Interviewer: The target is an Ead/Ea22-like family protein from Sinorhizobium sojae: MVTLEEKDAEIERLTQAVALARSTAREELFPEMSSRIKAEREQARRAALLEALTEAEMIGNRYLDSEPDRGHGALDVAHALIAKLEADQC

The starting binder is a nanobody, numbered sequentially along its chain: QVQLVESGGGSAQPGGSLRLSCAVSGSLSDDSIIGWFRQAPGKQRELVARISNVNGRTNYADSVKGRFTISRDNGWNTVYLQSNSLKPEDSAVYYCNVLDFDSSGGGLKSYWGQGTQVTVSS

Co-folded model of the target and the binder:
């Protein structure tokens, strides 16, 4: 039969072990979660930019033969956006 | 660096077919799109087709819809343009283009091939 003093000592030991484990897990988890969230946001931004570039190319293409000024405008915007993105390598 | 080499161009009769290939050397990230453009003499370069590595979507110019199919191999080393029901107005130099984001946080890079000639007799 375990005495009350032995139970209290074990509870104290386990309480301190849980507190340490929570502190350690929190520190290890927060940096990784922040890094993953930043990477996921950047990937979503890149995907959206590629879709927008494709749409701009499609718009410019539709107007090349029938309305060259409108086609040139959209294609010129797509090319300028590509050049800006290449210059903005970060 | 990524290098692109087009092949499969040549002469065809109206109604014929050609399969263009774009061999990609180097590695593309998952954040990239590949496509074909063409330029006929005295005309501006125009988009023919795009395929996205992001979501697998394809896009086609209205002038080629239903006749041309863009695809890629499983290894992403080769992108194809299957060109069916060819017409004289399809005669042009065909260029492969890649837009690729560096997966390590780099910027957008644009790569072009040297072009391959497609000539459809009138």

How does it sit?

Designer: It lies along a helical face. Its CDR1 meets the target's R46 and L50, CDR2 meets E51, T54 and E57, and CDR3 reaches R46, L49, L50 and I82. Its framework residues Q44 and L47 cover target positions from E57 to H72. These structures and binding effects may be plausible, but all are computed, not measured.

Interviewer: The first trial changes the binder's D to L at position 31 and R to F at position 50. What do the old residues touch?

Designer: D31 in CDR1 forms a salt bridge with the target's R46. R50 in CDR2 forms one with the target's E57 and rests against T54. The variant is a far poorer predicted binder, with no reliable pose. Hydrophobic side chains cannot replace those charge pairs, which may explain it.

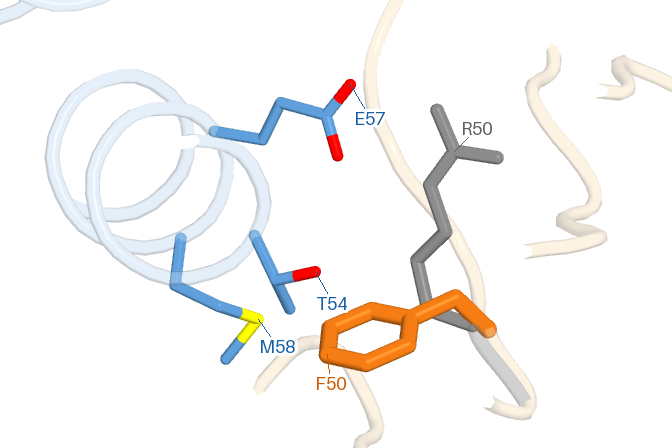
R to F at position 50, overlaid on the earlier pose near target T54, E57 and M58, with the old side chain gray, the new orange and target residues blue. Dashes in these pictures mark polar contacts in a single prediction; the description keeps to bonds found in a majority of the models.

Interviewer: What about R to Y at position 50, with G to Q at position 107?

Designer: R50 has that bridge to the target's E57, while G107 in CDR3 grazes the target's Q89. This ranks far lower, and its placement is uncertain. Tyrosine lacks the positive charge, though glutamine could also disturb the loop.

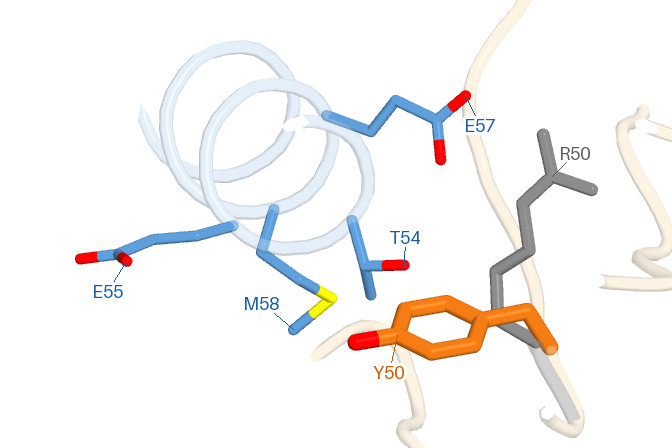
R to Y at position 50, overlaid on the earlier pose near target T54, E55, E57 and M58.

Interviewer: And F to V at position 101, with G to R at position 107?

Designer: F101 in CDR3 nestles against the target's R46, L49 and L50, and G107 skims Q89. The pair is expected to reduce affinity greatly. No dependable pose emerges; valine may be too small to cover that patch.

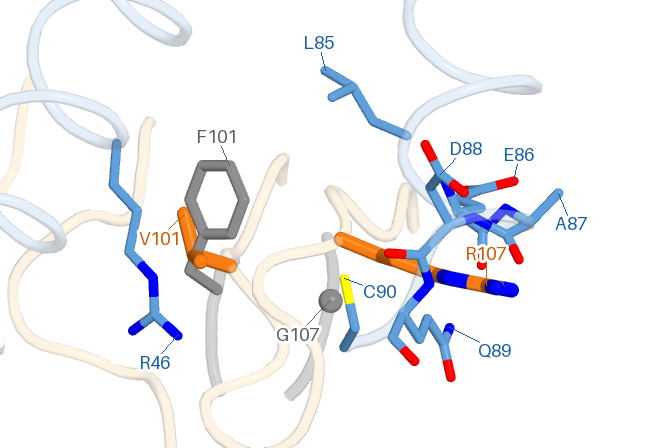
F to V at position 101 and G to R at position 107, overlaid on the earlier pose near target R46 and L85 through C90.

Interviewer: Suppose G to R at position 107 comes with S to A at position 32.

Designer: Both old residues touch lightly, G107 at the target's Q89 and CDR1's S32 at L50. It ranks lower, without a trustworthy pose. Such faint contacts don't explain that, though glycine's flexibility might matter.

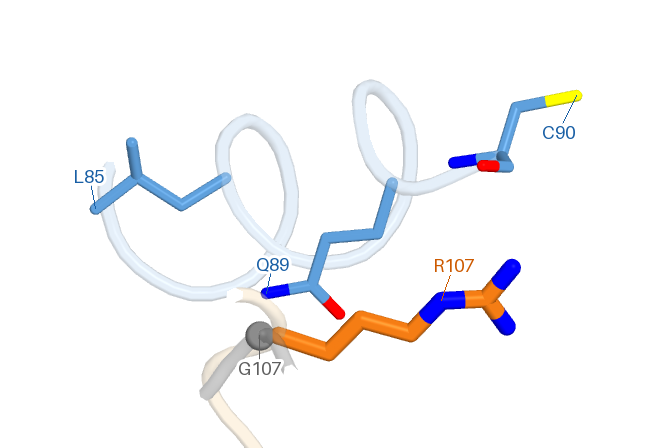
G to R at position 107, near target L85, Q89 and C90.

Interviewer: Next is N to G at position 55, with F to R at position 101.

Designer: N55 in CDR2 hydrogen-bonds to the target's E51, and F101 covers R46, L49 and L50. The result is a much poorer predicted binder with no settled pose. Glycine cannot make that side-chain bond, and arginine may be repelled by the target's R46.

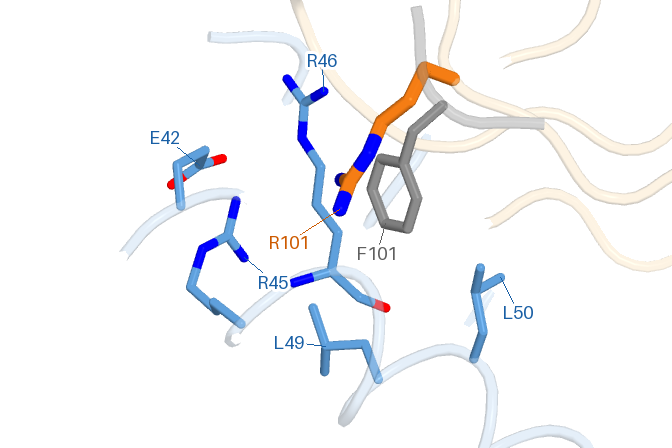
F to R at position 101, overlaid on the earlier pose near target E42, R45, R46, L49 and L50.

Interviewer: How about R to H at position 57, and G to D at position 105?

Designer: R57 in CDR2 makes a salt bridge with the target's E51; G105 in CDR3 has no lasting contact. This ranks far lower, and the pose is unresolved. Histidine, shorter and mostly neutral, probably gives up the bridge.

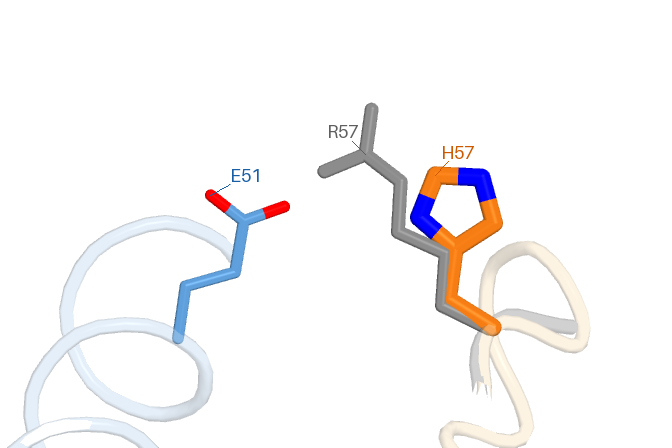
R to H at position 57, overlaid on the earlier pose near target E51.

Interviewer: What comes of V to F at position 54, with L to R at position 99?

Designer: V54 in CDR2 only brushes the target's A47 and L50, while L99 in CDR3 leans on I82. Together the changes are expected to enhance affinity, and this becomes the baseline. F54 lies against the target's Q43 and A47, and R99 meets L53 and forms a second salt bridge to E57. Broader packing and the added charge pair could both contribute. Elsewhere, binder K43 pairs with the target's D65, and binder D31 leaves R46 for Q43.

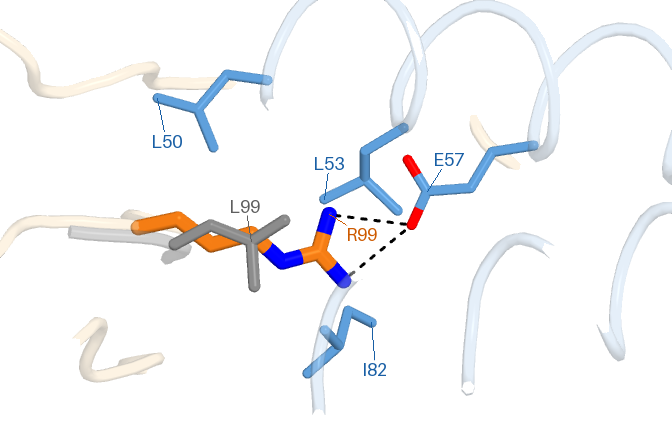
L to R at position 99, near target L50, L53, E57 and I82.

Interviewer: Then D to N at position 31, and I to L at position 33?

Designer: In CDR1, D31 now hydrogen-bonds to the target's Q43, and I33 sits on L50. The variant ranks higher and takes over as the baseline. N31 bonds to the backbone of the target's Q43 and touches A47, while L33 stays on L50. An amide can donate a hydrogen bond to a backbone carbonyl, which aspartate cannot, although leucine's shape may also help.

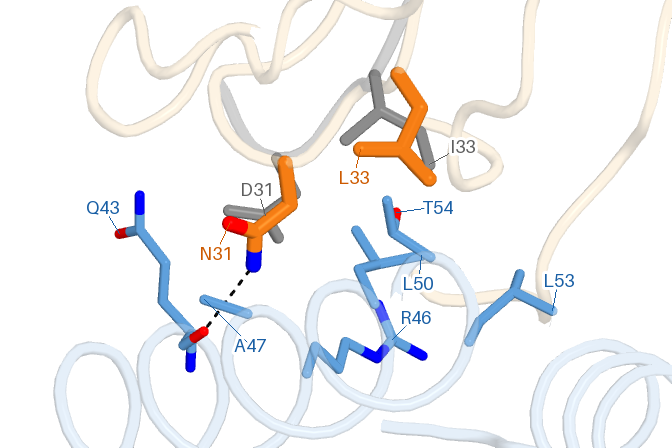
D to N at position 31 and I to L at position 33, near target Q43, R46, A47, L50, L53 and T54.

Interviewer: Take N to I at position 59, with G to A at position 107.

Designer: N59 in CDR2 rests on the target's T54, and G107 now shares a backbone hydrogen bond with D88. Predicted affinity is sharply reduced, and no convincing pose remains. Even a methyl group might strain the loop at 107, but isoleucine could equally be responsible.

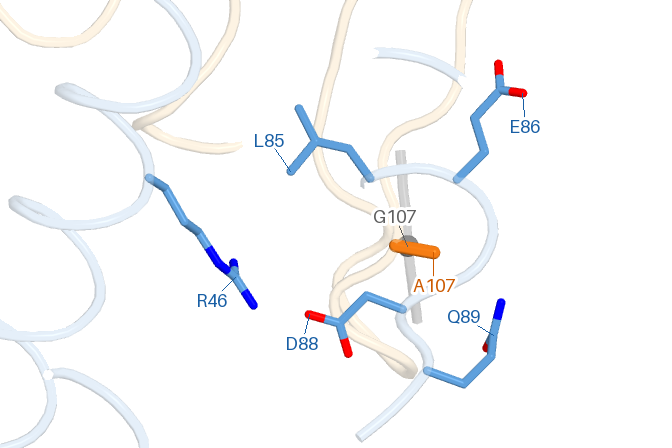
G to A at position 107, near target R46, L85, E86, D88 and Q89.

Interviewer: And N to D at position 31, with F to R at position 54?

Designer: N31 bonds to the backbone of the target's Q43, and both it and F54 touch A47. This is a poorer predicted binder. D31 still bonds to the target's Q43, but no longer through its backbone, and R54 keeps contact with A47. Losing either the amide or the ring could account for it.

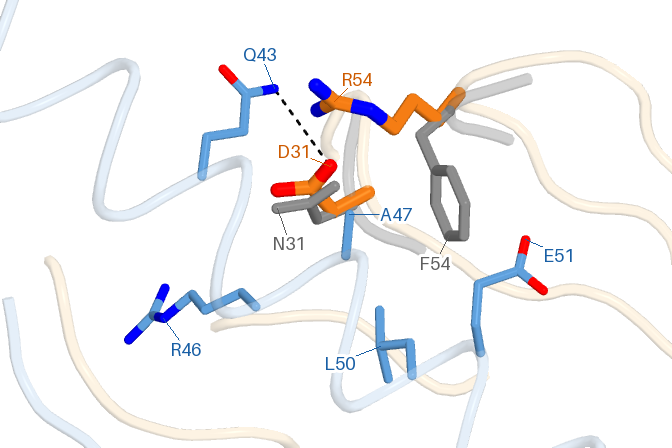
N to D at position 31 and F to R at position 54, near target Q43, R46, A47, L50 and E51.

Interviewer: What about D to Y at position 30, and N to P at position 59?

Designer: D30 in CDR1 hardly reaches the target's Q43, and N59 lies on T54. We get a better predicted binder, which becomes the baseline. Y30 settles against the target's Q43 and P59 against M58, so both rings plausibly bury more surface. Binder N31 shifts from the target's A47 to R46, and binder G107 loses its bond to D88.

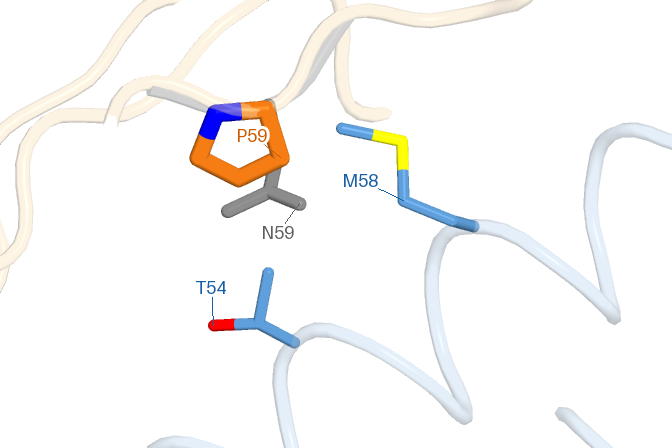
N to P at position 59, near target T54 and M58.

Interviewer: Now F to D at position 54, with N to G at position 55.

Designer: F54 now spans the target's A47, L50 and E51, and N55 hydrogen-bonds to E51. These changes are expected to reduce affinity. Neither replacement holds a steady contact. Aspartate probably suits neither the nonpolar patch nor the nearby acid, and glycine has no side chain to offer.

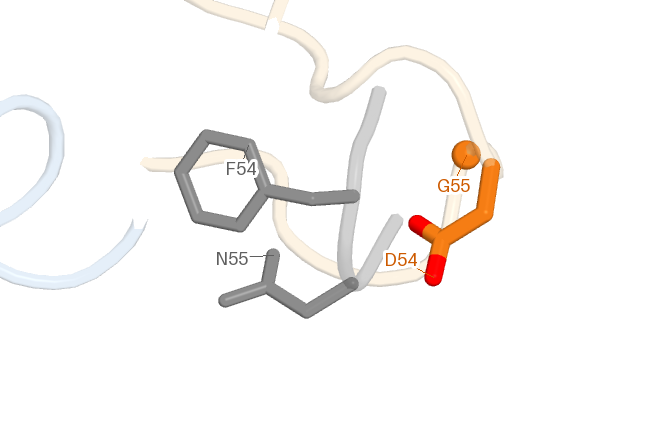
F to D at position 54 and N to G at position 55, with the old binder overlaid on the new pose and no target residue close enough to draw.

Interviewer: How about Y to D at position 30, and F to V at position 54?

Designer: Y30 leans on the target's Q43, and F54 covers A47, L50 and E51. Restoring the starting residues ranks lower. D30 has no stable partner and V54 reaches only the target's A47, suggesting that one or both rings supply useful coverage.

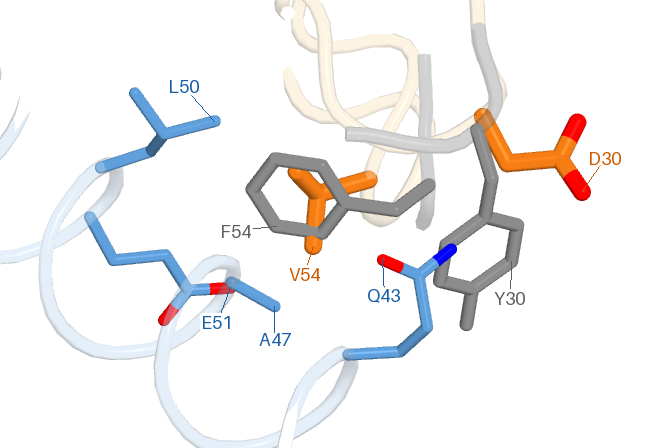
F to V at position 54 and Y to D at position 30, near target Q43, A47, L50 and E51.

Interviewer: Consider R to S at position 50, with F to Y at position 101.

Designer: R50 bonds to the target's T54 and bridges to E57, while F101 now sits against R46 and L85. The variant is a poorer predicted binder. Y101 adds the target's L49 and L50 and a hydrogen bond to D88, but S50 scarcely touches T54. The lost salt bridge may outweigh those gains, though other CDR3 contacts shift too.

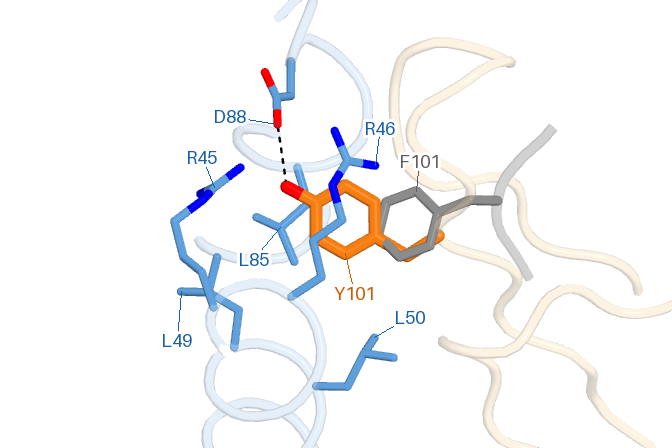
F to Y at position 101, near target R45, R46, L49, L50, L85 and D88.

Interviewer: And Y to F at position 30, with S to R at position 52?

Designer: Y30 rests on the target's Q43, and S52 in CDR2 grazes E51. It ranks lower than the baseline. F30 keeps its contact, and R52 gains salt bridges to the target's E51 and E55, while binder R50 loses its hydrogen bond to T54. The contacts give no clear explanation, though neighboring arginines may crowd each other.

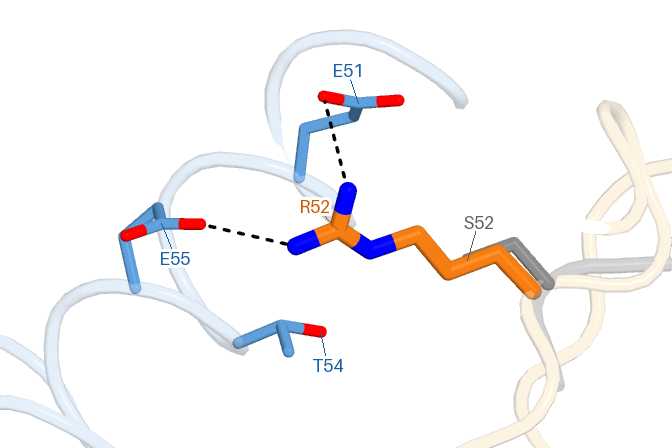
S to R at position 52, near target E51, T54 and E55.

Interviewer: What of F to Y at position 54, with G to W at position 107?

Designer: F54 covers the target's A47, L50 and E51, while G107 skims L85, E86, D88 and Q89. A large reduction in affinity is expected. Y54 keeps the packing and bonds to the target's E51, but binder N55 loses its own bond there. W107 meets the target's A87 and Q89, while binder G105 loses its backbone bond to C90 and L108 leaves L50. Tryptophan's bulk may displace CDR3, though neither change is isolated.

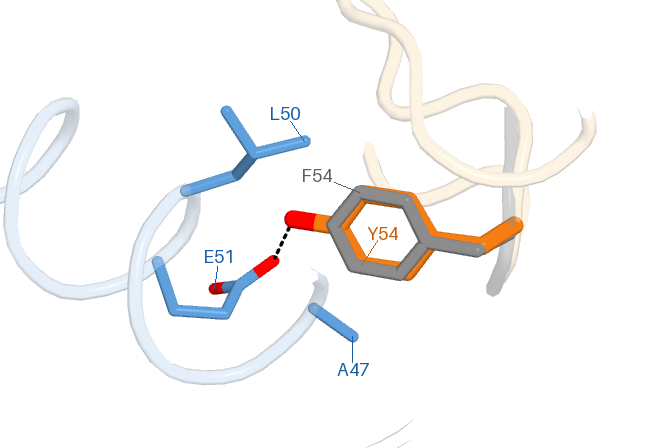
F to Y at position 54, near target A47, L50 and E51.

Interviewer: Which design comes out best overall?

Designer: The baseline carrying Y30, N31, L33, F54, P59 and R99 ranks far higher than the start and has a confidently predicted interface. Its sequence is: QVQLVESGGGSAQPGGSLRLSCAVSGSLSYNSLIGWFRQAPGKQRELVARISNFNGRTPYADSVKGRFTISRDNGWNTVYLQSNSLKPEDSAVYYCNVRDFDSSGGGLKSYWGQGTQVTVSS

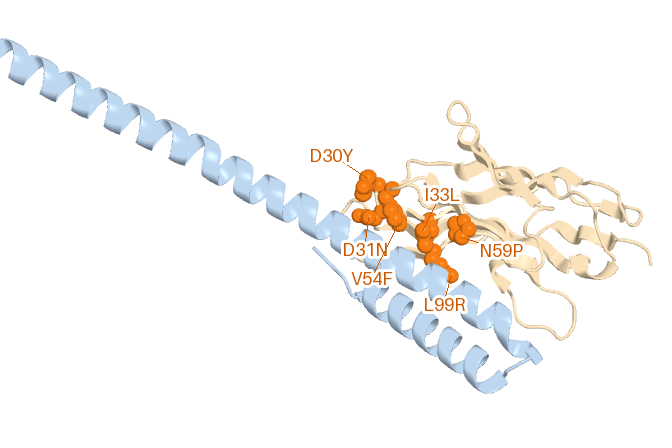
The whole final complex, with the target pale blue, the binder pale orange and side chains that differ from the start as orange spheres.

Interviewer: So what does this target want from a binder?

Designer: The changes come in pairs, so individual preferences are inferences. The predictions favor arginines at binder positions 50 and 99 facing the target's E57, and hydrogen-bond donors at 31 and 55 for the target's Q43 backbone and E51. They favor aromatic rings at 30, 54 and 101, covering the target's Q43, A47, L50, R46 and L85, with leucines at 33 and 108 on L50 and proline at 59 on M58. The binder's framework adds packing through Q44, E46 and L47, and charge pairs from K43 and D62 to the target's D65 and R62.

They argue against removing the binder's R50, shrinking its ring at 54 or 101, or adding charge simply to gain salt bridges. They also favor keeping its glycines at 105 and 107, where CDR3 runs close to the target's tail.